# Side-chain changes in a minibinder against a *Baekduia soli* oxidoreductase

A leucine near the end of a helix, lying beside an open β-strand edge, marked the site addressed on this NAD(P)-dependent oxidoreductase from *Baekduia soli*. All structures and binding effects were computed rather than measured, and may be mistaken.

Target sequence: MGAEAFCHAYVQCFGLDVRIVRPSAVYGLGMNFPIYVRPMVEAAVAGQPVAFASGGPVARDYTHVKDLAGITMALLDGPADADRTFFGATGRDLVSASRVAELVRELVPGADITIADVVGPADRFESGGFRGRLSIDNAREQLGWAPRFGDIRDGLAEYVDSLRAYRAAQA

Starting 70-residue minibinder: SKVERREVSVEEAADLIANSGKRVVIIPLSEDARIAVPDDPDGKTVLVFLRPPGSDSDADIDAILDSFPN

Here is the predicted structure of the unmutated complex.
Amino acid sequence: MGAEAFCHAYVQCFGLDVRIVRPSAVYGLGMNFPIYVRPMVEAAVAGQPVAFASGGPVARDYTHVKDLAGITMALLDGPADADRTFFGATGRDLVSASRVAELVRELVPGADITIADVVGPADRFESGGFRGRLSIDNAREQLGWAPRFGDIRDGLAEYVDSLRAYRAAQA
Amino acid sequence: SKVERREVSVEEAADLIANSGKRVVIIPLSEDARIAVPDDPDGKTVLVFLRPPGSDSDADIDAILDSFPN
């Protein structure tokens, strides 16, 4: 049973106040989404090379974990008639893996990141893999919420800083 | 951690949600996951996470919970 189907059935049967925040490609310290932000940031901070034979054009709404938490808090305190479902997303144009690599190189000078700017067989996504721009209009209108890290550069900078701090504490 | 988690079936989660009397926000990490239900630290709110079946990793849940302001 899918999460939305589960929630719908329980609202219909029990009249429960249940809402859904659908996460996008969430990144940040401790998150395990496997491509592309996490491997690039981890390798860069560790001083290790990372290379991808394809995937540069593949684009996603990369959303900082603190923004996922932020919209969740806003919805918990939201109006009684708030929508059923919200995206935990920036709502901005999707960001390609090539662009993520560029930003990580800027944030971590000397980072050795290579990614081919082609779509290979392993990168093929059905229509569901490319959603297009995710709307957060209902969050803005109903919850008065907007992402703190809507500009991915700011989110990547925070992630680099927090990962460095975490690694220093582990030494 | 201020938040305790339990791994429960979908039916057990529904019972816990029904008995809470509060707004519940679900953050689905997978469509077929067992639900981890954290204790409500303020007595107001229940968060329910759906995660992949057979996964022992709670790291995504921990990272999300650590990102809340409290």
């Amino acid at each position: 049973m899918g999460a939305e189907a589960f929630c719908h059935a329980y609202v219909q049967c029990f009249g429960l106040d249940v809402r859904i925040v659908r996460p996008s490609a969430v990144y940040g310290l401790g998150m395990n989404f496997p491509i592309y932000v996490r491997p690039m940031v981890e390798a860069a901070v560790a001083g290790q090379p990372v290379a991808f034979a394809s995937g540069g054009p593949v684009a996603r709404d990369y959303t900082h974990v603190k923004d996922l938490a932020g919209i969740t808090m806003a919805l918990l305190d939201g109006p009684a008639d708030a929508d059923r479902t919200f995206f935990g997303a920036t709502g901005r144009d999707l960001v390609s893996a090539s662009r993520v690599a560029e930003l990580v190189r800027e944030l971590v000078p000397g980072a050795d990141i290579t990614i081919a700017d082609v779509v290979g067989p392993a990168d093929r996504f059905e229509s569901g893999g490319f959603r297009g721009r995710l709307s957060i209009d209902n969050a803005r209108e109903q919850l008065g919420w907007a992402p703190r890290f809507g500009d991915i550069r700011d989110g990547l900078a925070e992630y680099v800083d927090s990962l460095r701090a975490y690694r220093a504490a582990q030494a | 951690s201020k938040v305790e988690r339990r791994e429960v079936s979908v039916e057990e989660a529904a019972d816990l949600i029904a008995n809470s009397g509060k707004r519940v926000v679900i953050i689905p990490l997978s469509e077929d996951a067992r639900i981890a239900v954290p204790d409500d630290p303020d007595g107001k709110t229940v968060l329910v996470f759906l995660r992949p079946p057979g996964s022992d990793s709670d790291a995504d849940i921990d990272a999300i919970l650590d990102s809340f302001p409290n």

In the starting model, this leucine, target Leu76, met binder Arg23, Val25, Thr45 and Leu47, while the binder's first strand paired with the target's strand edge. Each design was made from, and compared with, the best so far, termed the reference. Residues below belong to the binder unless assigned to the target.

## 1. Ala14Tyr

The Ala14Tyr variant was predicted to bind about as tightly as the reference and was not kept. In the first helix, alanine had rested against target Phe6 and Tyr10. Tyrosine exchanged target Phe6 for Phe14, suggesting that the ring relocated the packing without improving it.

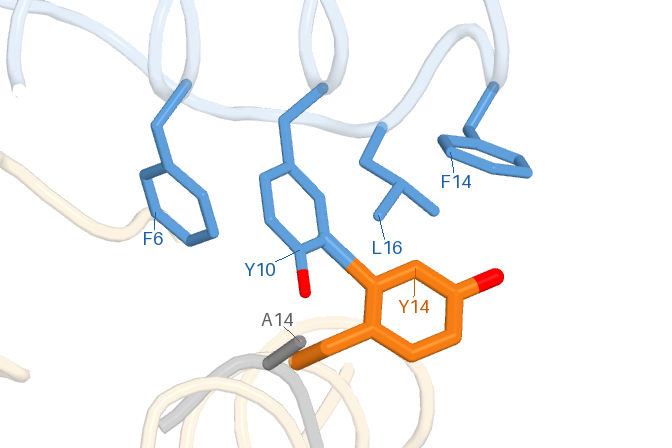
Ala14Tyr, with the old side chain in gray, the new in orange, and target Phe6, Tyr10, Phe14 and Leu16 in blue. Dashes in these pictures mark polar contacts in a single prediction; the text follows the consensus of the predictions, so the two can differ.

## 2. Leu50Ile

Leu50Ile left modelled binding essentially as it was and was set aside. The third-strand leucine had touched target Ala3, whereas isoleucine found no lasting partner, so that contact probably contributed little.

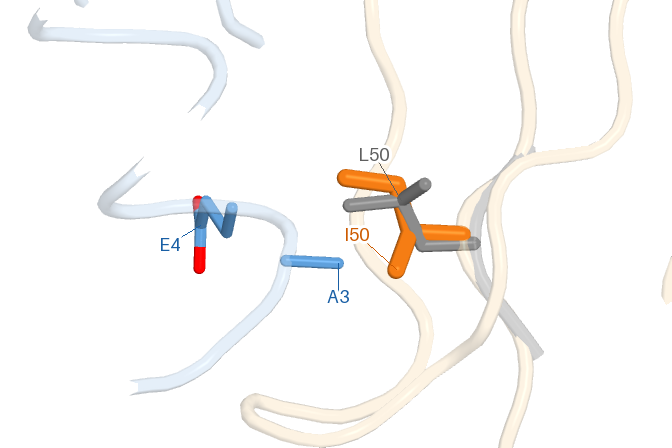
Leu50Ile beside target Ala3 and Glu4.

## 3. Thr45Asn

Introduced into the reference, Thr45Asn produced a predicted gain in binding and was carried forward. Both side chains lay against target Leu76 from the third strand. The binder shifted, bringing Val3 onto that leucine and Ile17 onto target Val18, while Val10 left target Phe6. The local contact did not explain the gain.

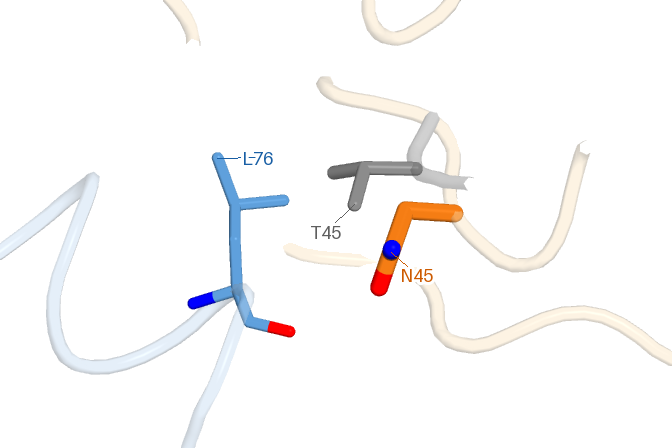
Thr45Asn beside target Leu76.

## 4. Ile64Lys

Set against the new reference, Ile64Lys was a far weaker binder in the model and was discarded. The second-helix isoleucine had only grazed target Ile20, and lysine held no contact. The pose moved, separating Asp58 and Ile61 from target Arg22, so a charge here may have disturbed the seating of the helix.

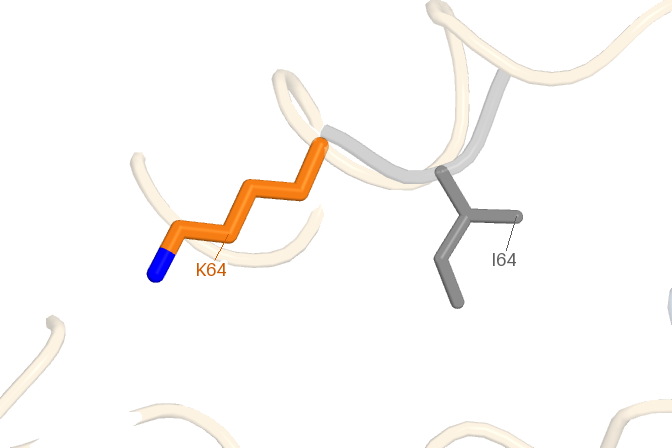
Ile64Lys, with the old binder superposed on the new pose and no target residue near enough to draw.

## 5. Arg23Met and Pro28Ile

The predicted affinity conferred by Arg23Met with Pro28Ile fell far below that of the reference, and both first-strand changes were dropped. Arg23 had formed a salt bridge with target Asp17 and hydrogen bonds to the target backbone at Leu75, Leu76 and Gly78; Pro28 had met target Pro23. The variant could not be placed reliably. Methionine's side chain cannot donate such bonds, but neither change was isolated.

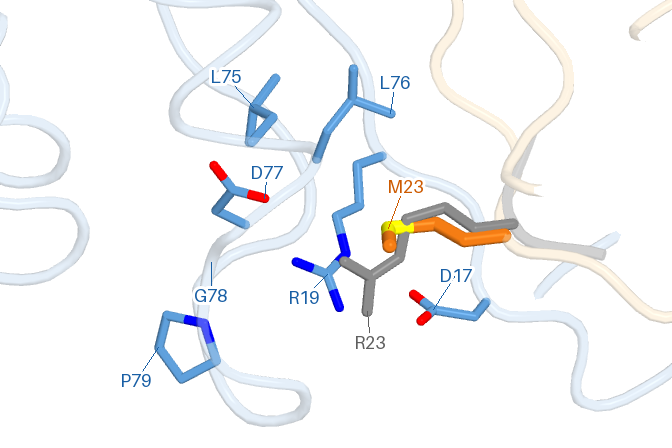
Arg23Met among target Asp17, Arg19 and Leu75 through Pro79.

## 6. Leu29Phe

The Leu29Phe variant was expected to bind less tightly than the reference and was not kept. In this loop, phenylalanine preserved leucine's contact with target Pro23 and added target Val26 and Leu68, while Ile17 lost target Leu16. The contacts offered no clear reason for the decline.

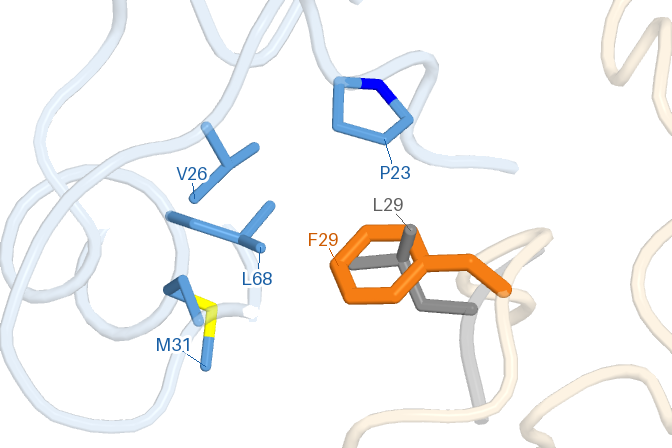
Leu29Phe with target Pro23, Val26, Met31 and Leu68.

## 7. Arg23Lys

Arg23Lys sharply reduced computed binding and was rejected. Lysine retained the hydrogen bonds to the target backbone but lost the salt bridge to target Asp17. The binder also shifted, taking Val3 off target Leu76 and Ile26 off target Ile20, so the loss could not be assigned to the salt bridge alone.

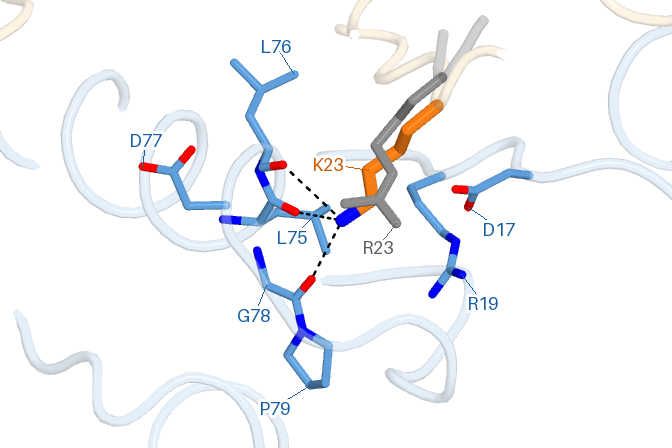
Arg23Lys among target Asp17, Arg19 and Leu75 through Pro79.

## 8. Phe68Trp

Placed in the reference, Phe68Trp produced a predicted loss in binding and was not adopted. Near the binder's C-terminus, phenylalanine had touched target Leu16; tryptophan, in a shifted pose, lay across target Ala69, Thr72, Met73 and Leu76. Val3 and Ile17 lost contacts gained in design 3, which may have outweighed the larger ring's packing.

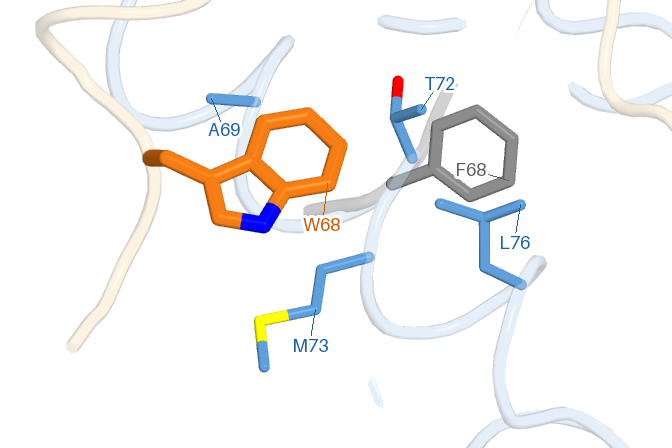
Phe68Trp with target Ala69, Thr72, Met73 and Leu76, the old binder superposed on the new pose.

## 9. Val25Phe and Asp58His

The variant carrying Val25Phe and Asp58His was modelled as a far weaker binder than the reference and was discarded. First-strand Val25 had nestled against target Arg19, Leu75 and Leu76, and second-helix Asp58 had formed salt bridges with target Arg22 and Arg131. No dependable binding mode emerged. Crowding by the ring, loss of the negative charge, or both could have been responsible.

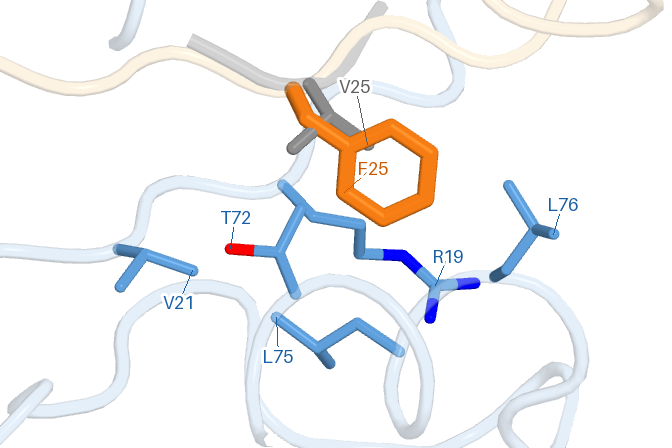
Val25Phe with target Arg19, Val21, Thr72, Leu75 and Leu76.

## 10. Ala33Gly and Pro38Leu

The computed affinity conferred by Ala33Gly with Pro38Leu exceeded that of the reference, and both joined Thr45Asn. Loop residue Ala33 had brushed target Met31 and Val65, and second-strand Pro38 had touched target Leu76. Neither replacement kept a stable contact, but the binder moved, setting Leu47 on target Leu76 and Pro28 on target Ile20. The benefit was probably indirect and could not be credited to either change alone.

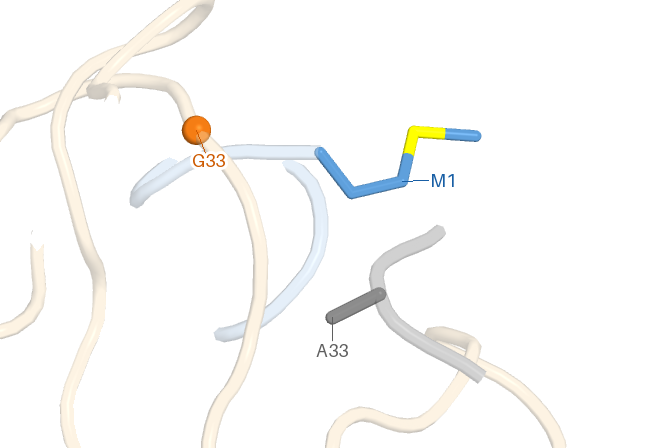
Ala33Gly near target Met1, the old binder superposed on the new pose.

## 11. Lys22Glu and Pro28Gly

With Lys22Glu and Pro28Gly, the design was predicted to bind far less tightly than the new reference and was dropped. Loop position 22 only skimmed target Asp17 before and after. Glycine gained a backbone hydrogen bond with target Val21 but gave up proline's packing against target Ile20 and Pro23. Lost packing, a more flexible strand or repulsion between the acids might each have contributed.

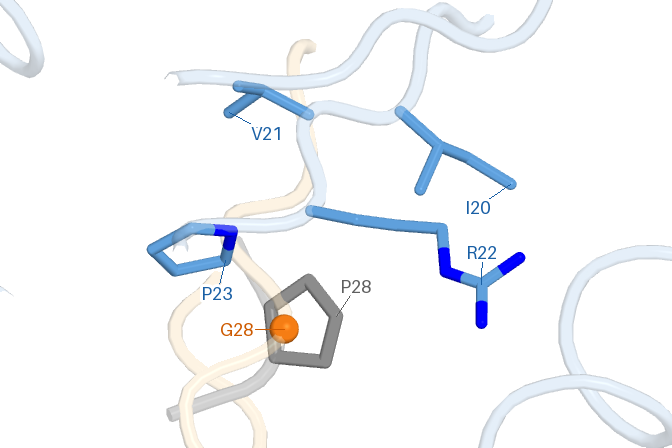
Pro28Gly beside target Ile20, Val21, Arg22 and Pro23.

## 12. Leu47Thr

Leu47Thr greatly reduced predicted binding and was rejected. The third-strand leucine had pressed against target Leu76, which the shorter, more polar threonine scarcely reached. As no other contact changed, lost hydrophobic cover was the likely cause.

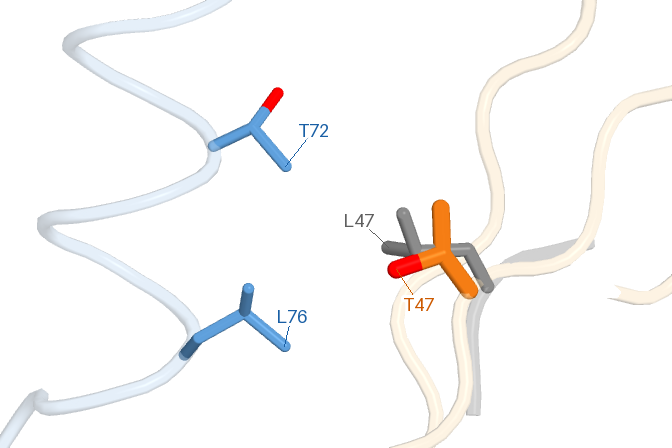
Leu47Thr with target Thr72 and Leu76.

## 13. Val25Gln

Introduced into the reference, Val25Gln produced a large loss in modelled binding and was not kept. Valine had sat against target Leu75 and Leu76, whereas the variant had no trustworthy placement. The position appeared to suit a compact nonpolar side chain, a reading also compatible with design 9.

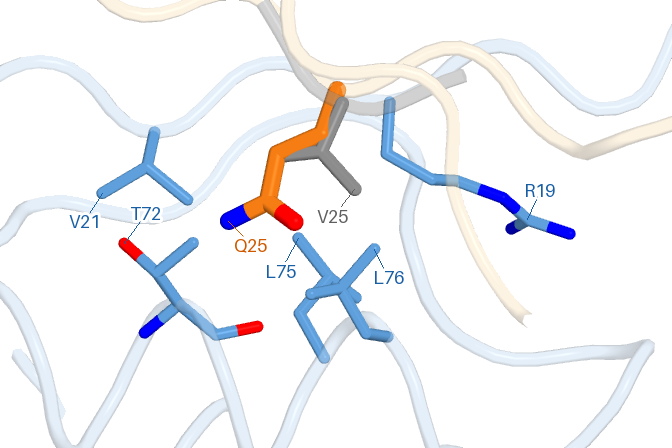
Val25Gln superposed on the earlier pose, with target Arg19, Val21, Thr72, Leu75 and Leu76.

## 14. Arg23Lys

Set against the reference that now included Gly33 and Leu38, Arg23Lys was predicted to be a roughly equivalent binder, and arginine stayed. Lysine again lost the salt bridge to target Asp17 while hydrogen-bonding to the target backbone. The contrast with design 7 suggested that the cost depended on the surrounding sequence and pose.

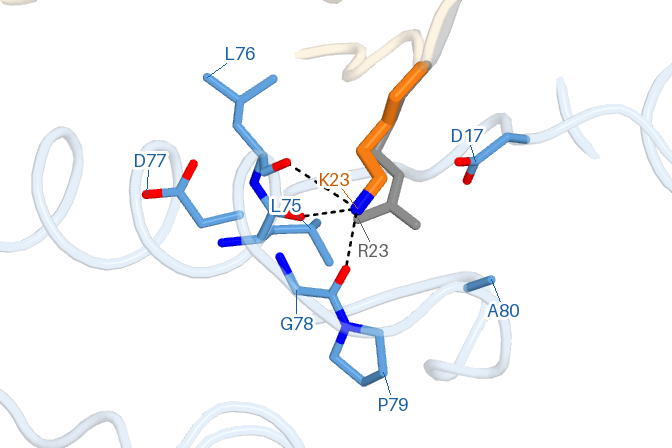
Arg23Lys with target Asp17 and Leu75 through Ala80.

## 15. Gly33Ser and Pro69Leu

The expected affinity conferred by Gly33Ser with Pro69Leu trailed that of the reference, and neither loop change was retained. Position 33 remained without a lasting partner, and leucine lost proline's light touch on target Met73. Elsewhere contacts were traded, with Asn45 leaving target Leu76 and Ile27 reaching target Leu68, and the cause remained unclear.

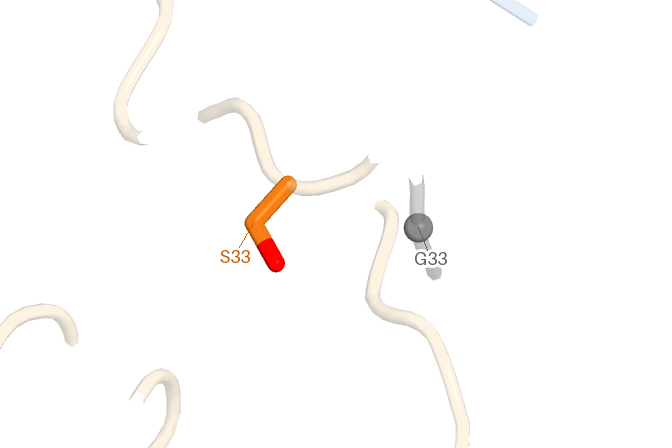
Gly33Ser, with the old binder superposed on the new pose and no target residue within drawing range.

## 16. Pro28Val

The Pro28Val variant was predicted to bind more tightly than the reference and was adopted. Proline had rested on target Ile20 and Pro23 but lacked an amide hydrogen. Valine formed a backbone hydrogen bond with target Val21 and leaned on target Arg22, which gained a salt bridge from Glu31. Both bonds had also appeared with glycine in design 11, so valine's packing and strand preference may have mattered, although Lys22Glu clouded that comparison. The similar isoleucine had been tested only alongside Arg23Met.

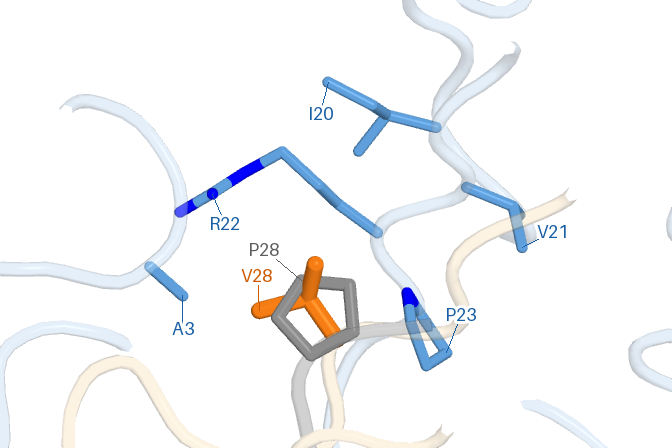
Pro28Val with target Ala3 and Ile20 through Pro23.

## Final design and target preferences

The best design combined Pro28Val, Ala33Gly, Pro38Leu and Thr45Asn. It had a confidently modelled interface and was predicted to bind far better than the start.

Final sequence: SKVERREVSVEEAADLIANSGKRVVIIVLSEDGRIAVLDDPDGKNVLVFLRPPGSDSDADIDAILDSFPN

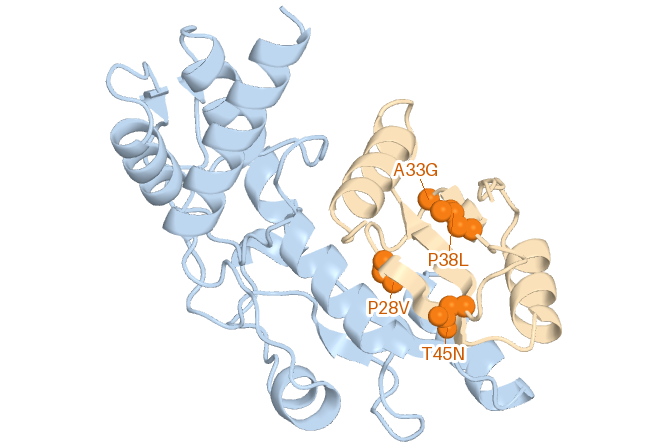
The final complex, with the target pale blue, the binder pale orange and side chains differing from the start as orange spheres.

The predictions favored a strand whose backbone, at Val24, Ile26 and Val28, paired with target Asp17, Arg19 and Val21, with valine preferred to proline at 28. Around target Leu76, they favored compact, nonpolar Val25, the hydrophobic reach of Leu47 and, for less evident reasons, Asn45. Position 23 suited a long hydrogen-bond donor facing the target helix end, arginine being more dependable than lysine. On the flanks, Val10 and Ala14 covered target Phe6, Ile64 met target Met31, Val65 and Leu68, and Phe68 lay on target Ala69, Thr72 and Met73. The predictions disfavored polar replacements at 25 and 47, a positive charge at 64 and bulkier aromatic side chains at 29 and 68, even where those rings touched more of the target.